Side-chain edits in a nanobody against an ABC transporter substrate-binding protein

The target is a branched-chain amino acid ABC transporter substrate-binding protein, or possibly one domain of it. Its site is largely helical, with exposed hydrophobic side chains bordered by polar residues and loops. Every structure and binding outcome here is computed, and none has been measured.

Target sequence: MSIEDTNKIDMIGILKNNESVISLGITDHLSWNDEINNHLFLLQEKINSYLRFIESGEIYESFPTAKGKVDFLIEVFFQYKIPQECINFLDKVNELLSSTNIRLRYEETDNC

Starting nanobody: EVQLVESGGGVVQPGGSLRLSCAASGFVISLSRMYWYRQAAGIERELIASIDGKGKINYADSVKGRFTISRDNSENTMYLQMNSLRAEDTGLYYCVKLSLILTPGLELGYVWGQGTLVTVSS

At the start, the binder's CDR3 lays Leu102, Leu106 and Leu108 across target Leu51, Phe89, Val93 and Leu96. Binder Phe27, Val28, Lys97 and Leu100 gather around target Glu55, while binder Lys54 in CDR2 rests against target Asn101.

Each round edits the baseline, meaning the best design so far. All edits are in the binder, and numbering runs sequentially along each chain rather than following an antibody scheme.

Round 1 tries Pro104→Leu in CDR3, and the prediction stays about level. Proline only grazes target Gln44, and leucine finds no steady partner, so its hydrophobic side chain appears to go unused. Nearby contacts shift without net benefit, and the baseline keeps proline.

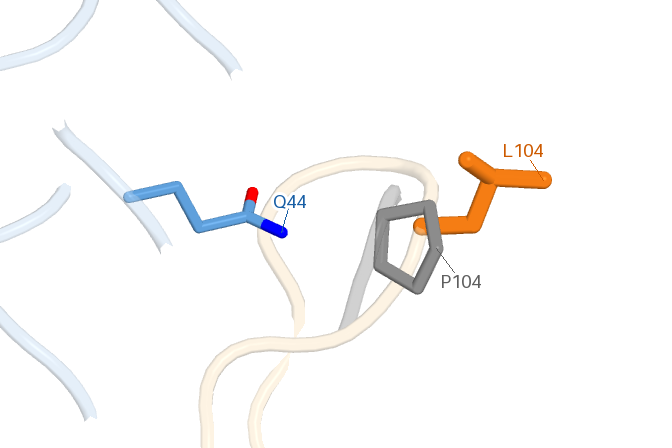
Pro104→Leu beside target Gln44, with the old side chain in gray, the new one in orange and the target in blue. These views use one predicted model apiece and draw its polar contacts as dashes; the description keeps to bonds found in a majority of the models.

With Leu108→Trp in round 2, the modelled interface is about as good as before. This CDR3 leucine rests on target Leu96, whereas tryptophan also reaches target Leu51 and Leu97 and hydrogen-bonds to the Leu96 backbone. Binder Leu102 meanwhile loses target Leu51, suggesting that the large ring partly redistributes existing packing. Leucine stays.

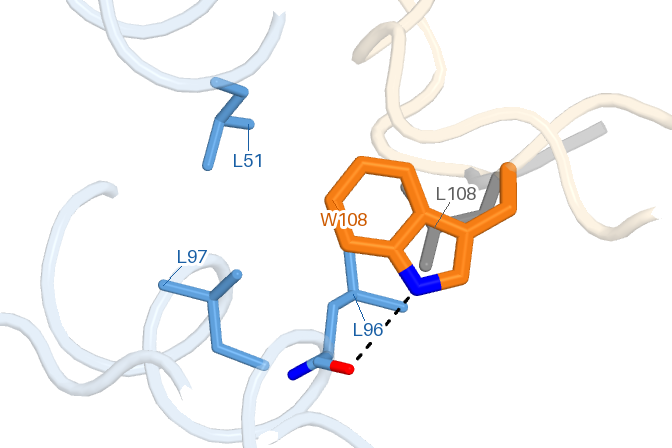
Leu108→Trp with target Leu51, Leu96 and Leu97.

Round 3, Val28→Asn in CDR1, gives a poorer predicted binder. Both residues make the same main-chain hydrogen bond to the backbone of target Glu55, so the contacts do not explain the drop. Branched valine may support the loop's shape better, and it is retained.

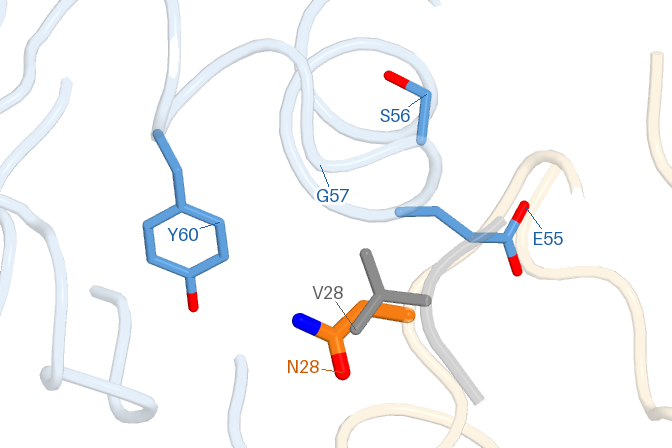
Val28→Asn near target Glu55, Ser56, Gly57 and Tyr60.

In round 4, Leu98→Glu comes out ahead in the prediction. Near the base of CDR3, leucine only brushes target Glu55 and Ser99, while glutamate hydrogen-bonds to that serine. Binder Leu100 also gains a backbone hydrogen bond to target Glu55, and binder Lys54 and Ile101 settle against target Thr100 and Asn48, respectively. A polar side chain plausibly suits these surroundings and helps the loops seat. This becomes the baseline.

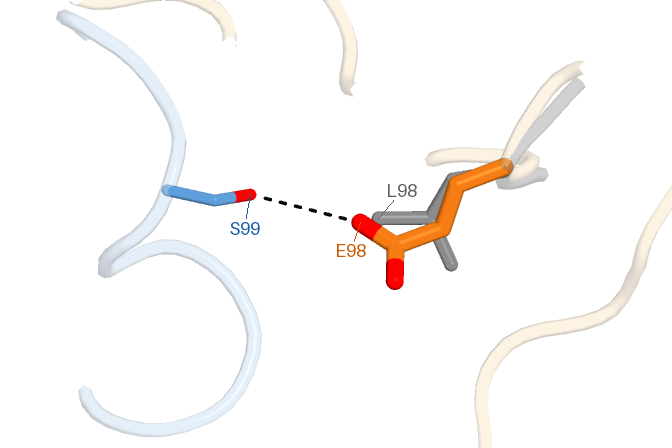
Leu98→Glu beside target Ser99.

Round 5 makes Lys97→Arg in CDR3, with little change in predicted binding. Arginine preserves the salt bridge to target Glu55, as another positive side chain might, but lacks lysine's packing there. Binder Ile101 gains contact with that glutamate as binder Phe27 loses it. The baseline keeps lysine.

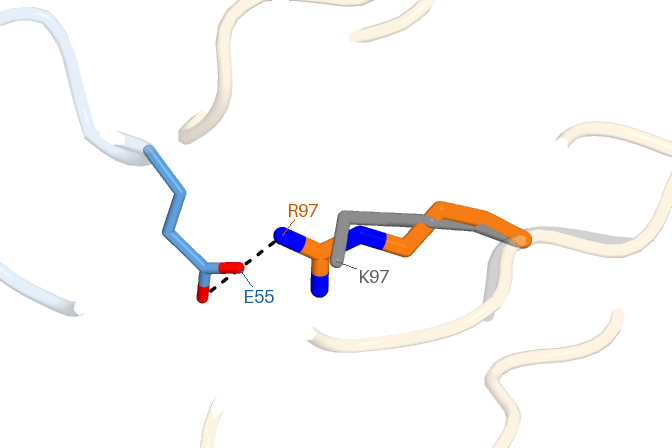
Lys97→Arg beside target Glu55.

Round 6 combines Asp52→Asn/Gly53→Ala/Thr103→Gly and comes out roughly even in the prediction. In CDR2, position 52 loosens against target Ser99, and position 53 loses its backbone hydrogen bonds to target Ser99 and Asn101. In CDR3, glycine keeps threonine's backbone bond to target Gln44, which needs no side chain. Why the losses cost so little is unclear, and none of these edits is kept.

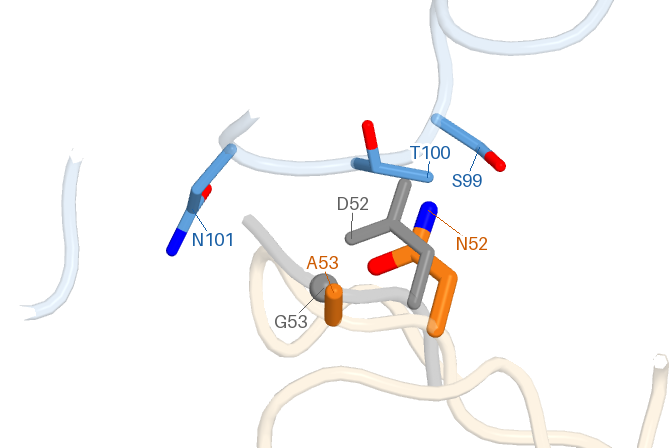
Gly53→Ala and Asp52→Asn with target Ser99, Thr100 and Asn101.

After Val28→Ile/Asp52→Asn/Lys54→Gly in round 7, the modelled interface deteriorates sharply. Isoleucine keeps the backbone bond to target Glu55 and adds contact with target Gly57. Glycine, however, gives up lysine's hydrogen bond to the target Ser98 backbone and its packing against target Thr100, while position 52 again loosens from target Ser99. A weakened CDR2 patch is a reasonable explanation, though no edit is isolated. The baseline stands.

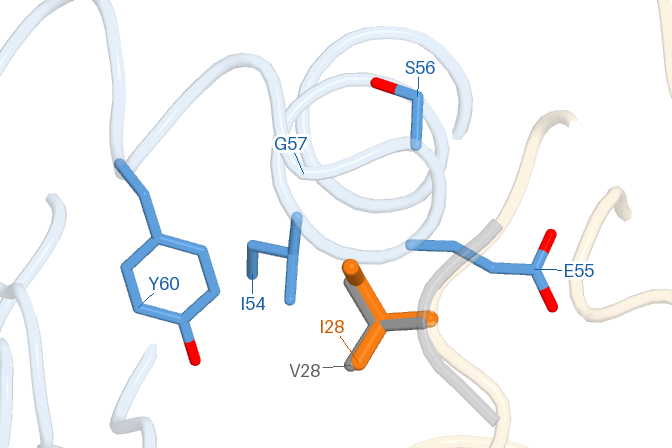
Val28→Ile with target Ile54, Glu55, Ser56, Gly57 and Tyr60.

Round 8 tests Ser30→Ile in CDR1, and the design is about as likely to bind, by the model. Serine has no steady contact, and isoleucine only skims target Val70. Some binder contacts with target Ser99 and Asn101 fade, while binder Lys54 picks up that serine. The edit is not carried forward.

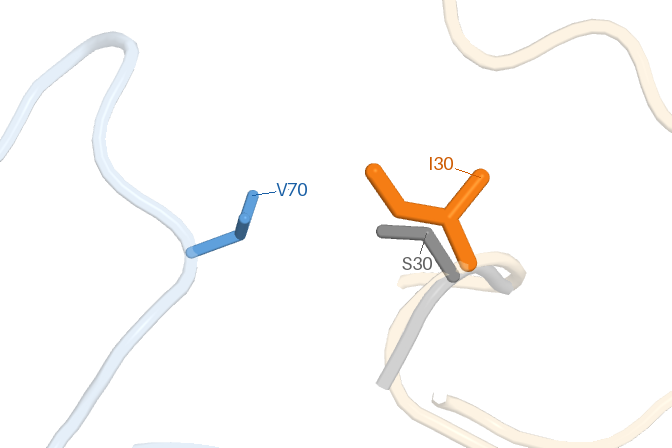
Ser30→Ile near target Val70.

Leu31→Phe, in round 9, yields a comparable predicted binder. This CDR1 leucine already lies against target Ile54 and Phe72, and the aromatic ring extends to target Tyr60 and Val70. Elsewhere, binder Lys97 loses packing against target Glu55, and binder Glu98 loses its bond to target Ser99. The hydrophobic patch seems to accept either side chain, and leucine remains.

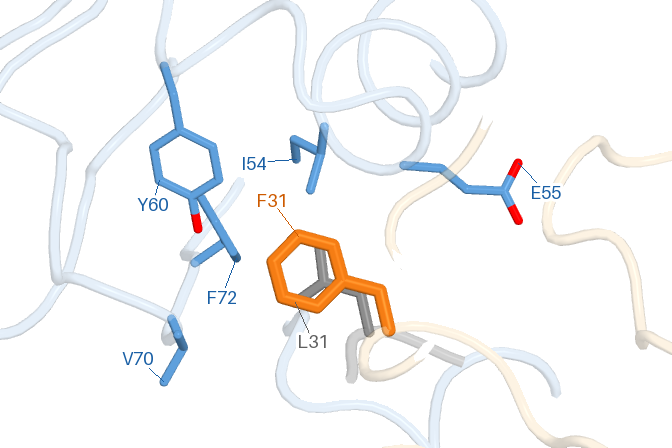
Leu31→Phe among target Ile54, Glu55, Tyr60, Val70 and Phe72.

Round 10 brings Lys54→Thr in CDR2, and the prediction hardly moves. Threonine loses the hydrogen bond to the target Ser98 backbone but still leans on target Thr100. That bond therefore looks dispensable, at least while the packing survives. Lysine stays in the baseline.

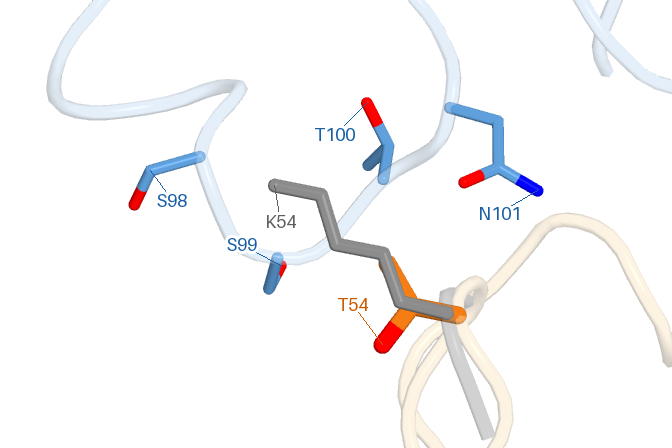
Lys54→Thr with target Ser98, Ser99, Thr100 and Asn101.

In round 11, Phe27→Arg makes the design less likely to bind, by the model. The CDR1 phenylalanine lies against target Glu55, whereas arginine contacts target Gly57 and Tyr60 instead. Binder Val28 loses its backbone bond to target Glu55, and CDR2 sheds some packing. The ring probably helps position the loop in a way that a flexible, charged chain does not, so the edit is dropped.

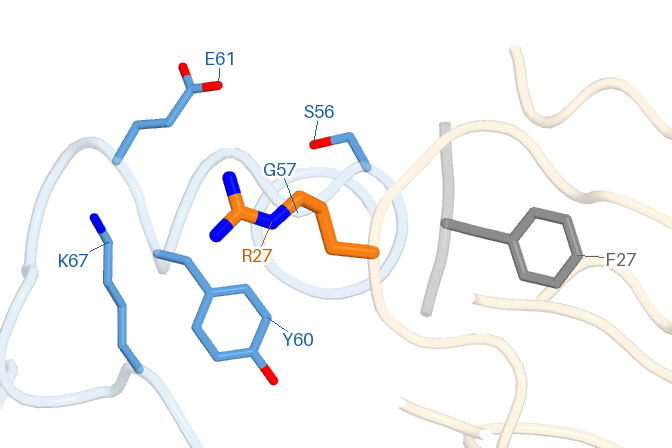
Phe27→Arg, with the old binder overlaid on the new pose, near target Ser56, Gly57, Tyr60, Glu61 and Lys67.

Round 12 applies Asp52→Ser/Leu102→Tyr/Thr103→Gln and comes out far behind in the prediction. In the baseline, binder Leu102 nestles among target Gln44, Asn48, Leu51 and Val93, binder Thr103 bonds to target Gln44, and binder Asp52 meets target Ser99. The variant cannot be placed reliably, so its contacts are unknown. Tyrosine may be too bulky between the helices, but the other edits could contribute. All are discarded.

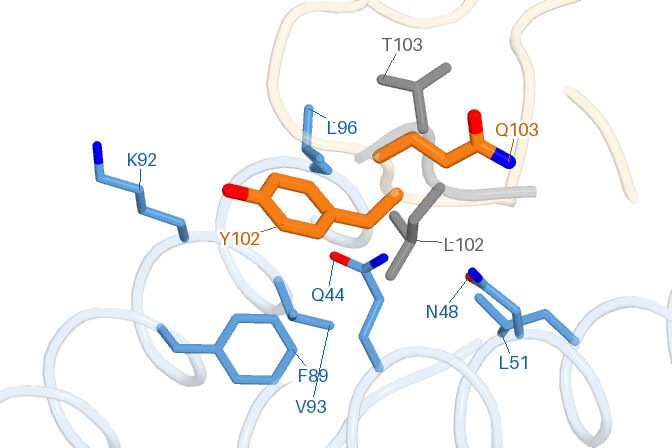
Leu102→Tyr and Thr103→Gln with target residues including Gln44, Asn48, Leu51 and Val93.

Ser30→Asn/Leu102→Val/Leu108→Asn gives a poorer predicted binder in round 13. Binder Asn30 merely grazes target Val70. Valine keeps the backbone bond to target Asn48 but trades packing against target Asn48 and Leu51 for Phe89, and binder Asn108 nearly lets go of target Leu96. Binder Ile101 loses packing too. Thinner hydrophobic cover from CDR3 may be responsible, though the edits cannot be separated. The baseline is unchanged.

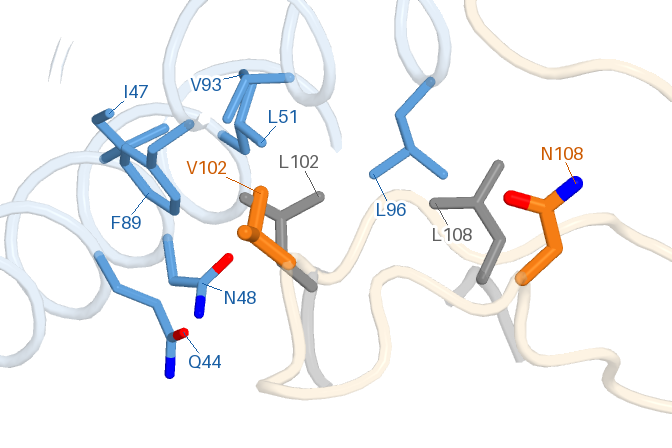
Leu102→Val and Leu108→Asn with target residues including Asn48, Leu51, Phe89, Val93 and Leu96.

Round 14 introduces Ser32→Arg/Ile101→His/Leu102→Asn, leaving the design far less likely to bind, by the model. Beforehand, binder Ser32 brushes target Glu55, and binder Ile101 and Leu102 cover target Leu51 and its neighbors. No dependable pose emerges afterward. Making the CDR3 pair more polar could undo that packing, and arginine could crowd CDR1, but both are inferences. Nothing is kept.

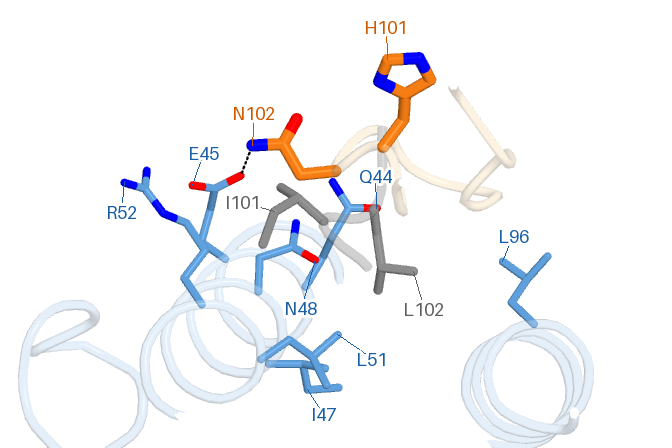
Leu102→Asn and Ile101→His with target residues including Gln44, Asn48, Leu51 and Arg52.

Round 15 takes Ser32→Tyr alone, and the modelled interface deteriorates greatly. Where the small CDR1 serine only brushes target Glu55, tyrosine presses against it, and binder Leu100 loses both its packing and its backbone bond there. The ring appears to displace more useful interactions, so serine stays.

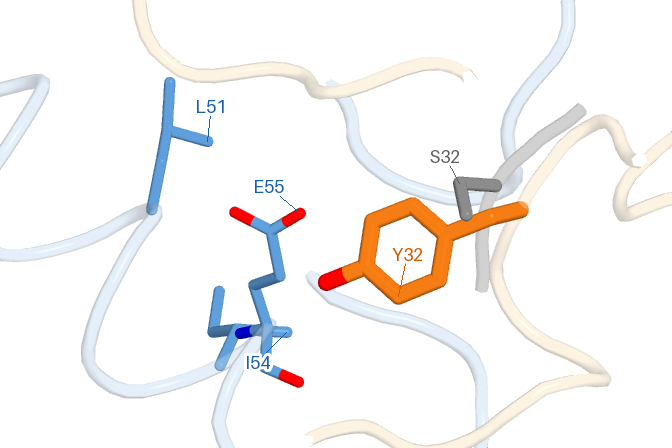
Ser32→Tyr with target Leu51, Ile54 and Glu55.

With Ser30→Arg, round 16 produces a better predicted binder. Serine has no lasting contact, but arginine reaches from CDR1 to lie against target Val70. Its long hydrocarbon stem may supply the reach that isoleucine and asparagine lack, and no salt bridge appears that would point to its charge. Arg30 joins Glu98 in the baseline.

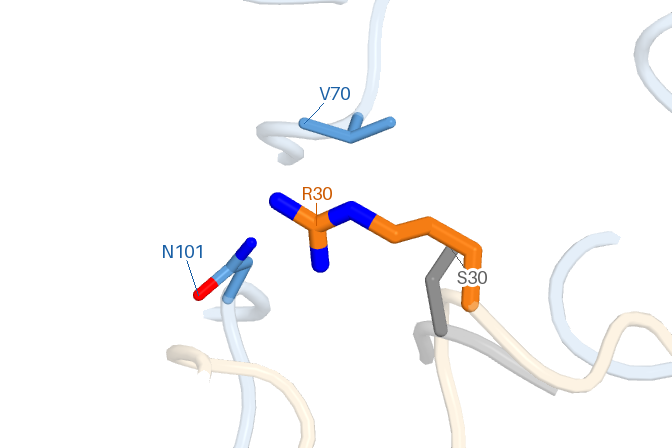
Ser30→Arg with target Val70 and Asn101.

Round 17 combines Ile29→Val/Arg33→Asn/Gly53→Ala, and the modelled interface improves. In CDR1, position 29 has no steady contact either way, while asparagine hydrogen-bonds to target Ser99, which arginine only skims. In CDR2, alanine exchanges glycine's backbone bonds for packing against target Thr100. Binder Leu31 also gains target Tyr60. A closer fit to the target loop is plausible, but no single edit can take the credit. All three enter the baseline.

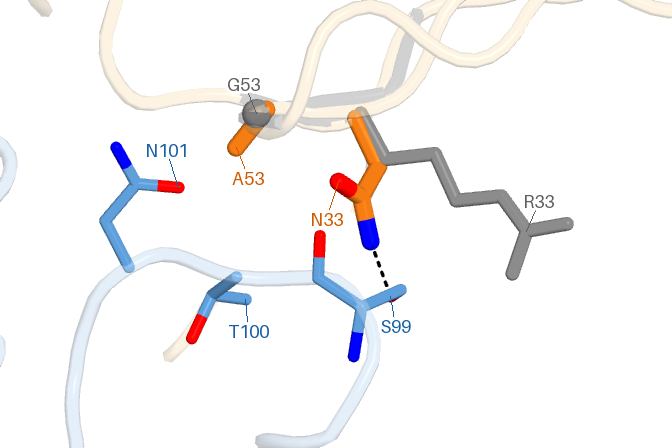
Gly53→Ala and Arg33→Asn with target Ser99, Thr100 and Asn101.

In round 18, Leu108→Pro comes out about level in the prediction. Proline maintains the CDR3 contact with target Leu96, while binder Leu102 gains target Ile47 and binder Leu106 gains target Leu96. Together with tryptophan, this suggests that the position tolerates varied nonpolar shapes. Leucine is retained.

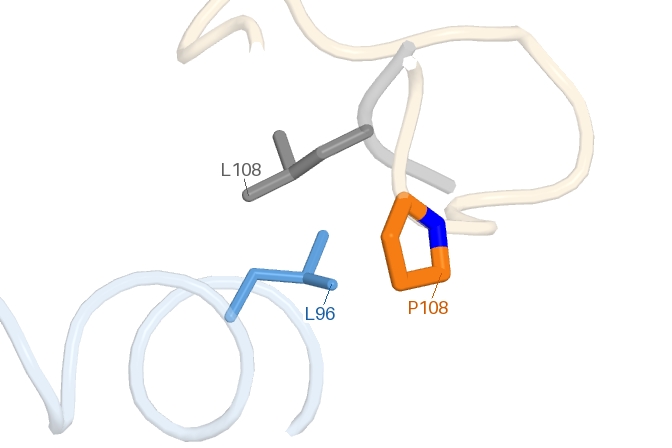
Leu108→Pro beside target Leu96.

The best design overall is the one from round 17, carrying Ile29→Val/Ser30→Arg/Arg33→Asn/Gly53→Ala/Leu98→Glu. It is a far better predicted binder than the start, and its interface is modelled with confidence.

Final nanobody: EVQLVESGGGVVQPGGSLRLSCAASGFVVRLSNMYWYRQAAGIERELIASIDAKGKINYADSVKGRFTISRDNSENTMYLQMNSLRAEDTGLYYCVKESLILTPGLELGYVWGQGTLVTVSS

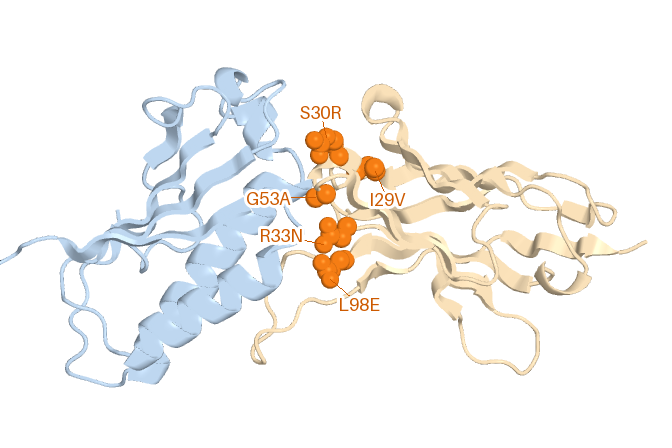
The final complex, with the target in pale blue, the binder in pale orange and the side chains that differ from the start as orange spheres.

Against this target, the predictions favor a hydrophobic CDR3 over the helices. Binder Ile101 and Leu102 cover the area around target Leu51, binder Leu106 meets target Phe89 and Lys92, and a nonpolar residue at binder position 108 rests on target Leu96. Backbone hydrogen bonds to target Gln44 and Asn48 accompany this packing. Every variant that replaces binder Leu102 falls behind, although each carries other edits too.

Around target Glu55, the predictions favor a binder with phenylalanine at 27, valine at 28, a small residue at 32 and a positive charge at 97, leaving room for the Leu100 backbone. Near target Val70, they favor long arginine at binder position 30 and leucine or phenylalanine at 31. Toward target Ser99 and Thr100, the preferred binder has Asn33 and Ala53, which arrive together with Val29, plus lysine or threonine at 54. Glutamate is favored over leucine at binder position 98, although its hydrogen bond to target Ser99 does not persist in the final model and is unlikely to be the whole reason.

The predictions argue against bulk at binder position 32, arginine at 27, asparagine at 28, and combinations that strip packing from CDR2 or CDR3. A larger side chain that touches more of the target is not necessarily favored, especially when its neighbors lose contacts in exchange.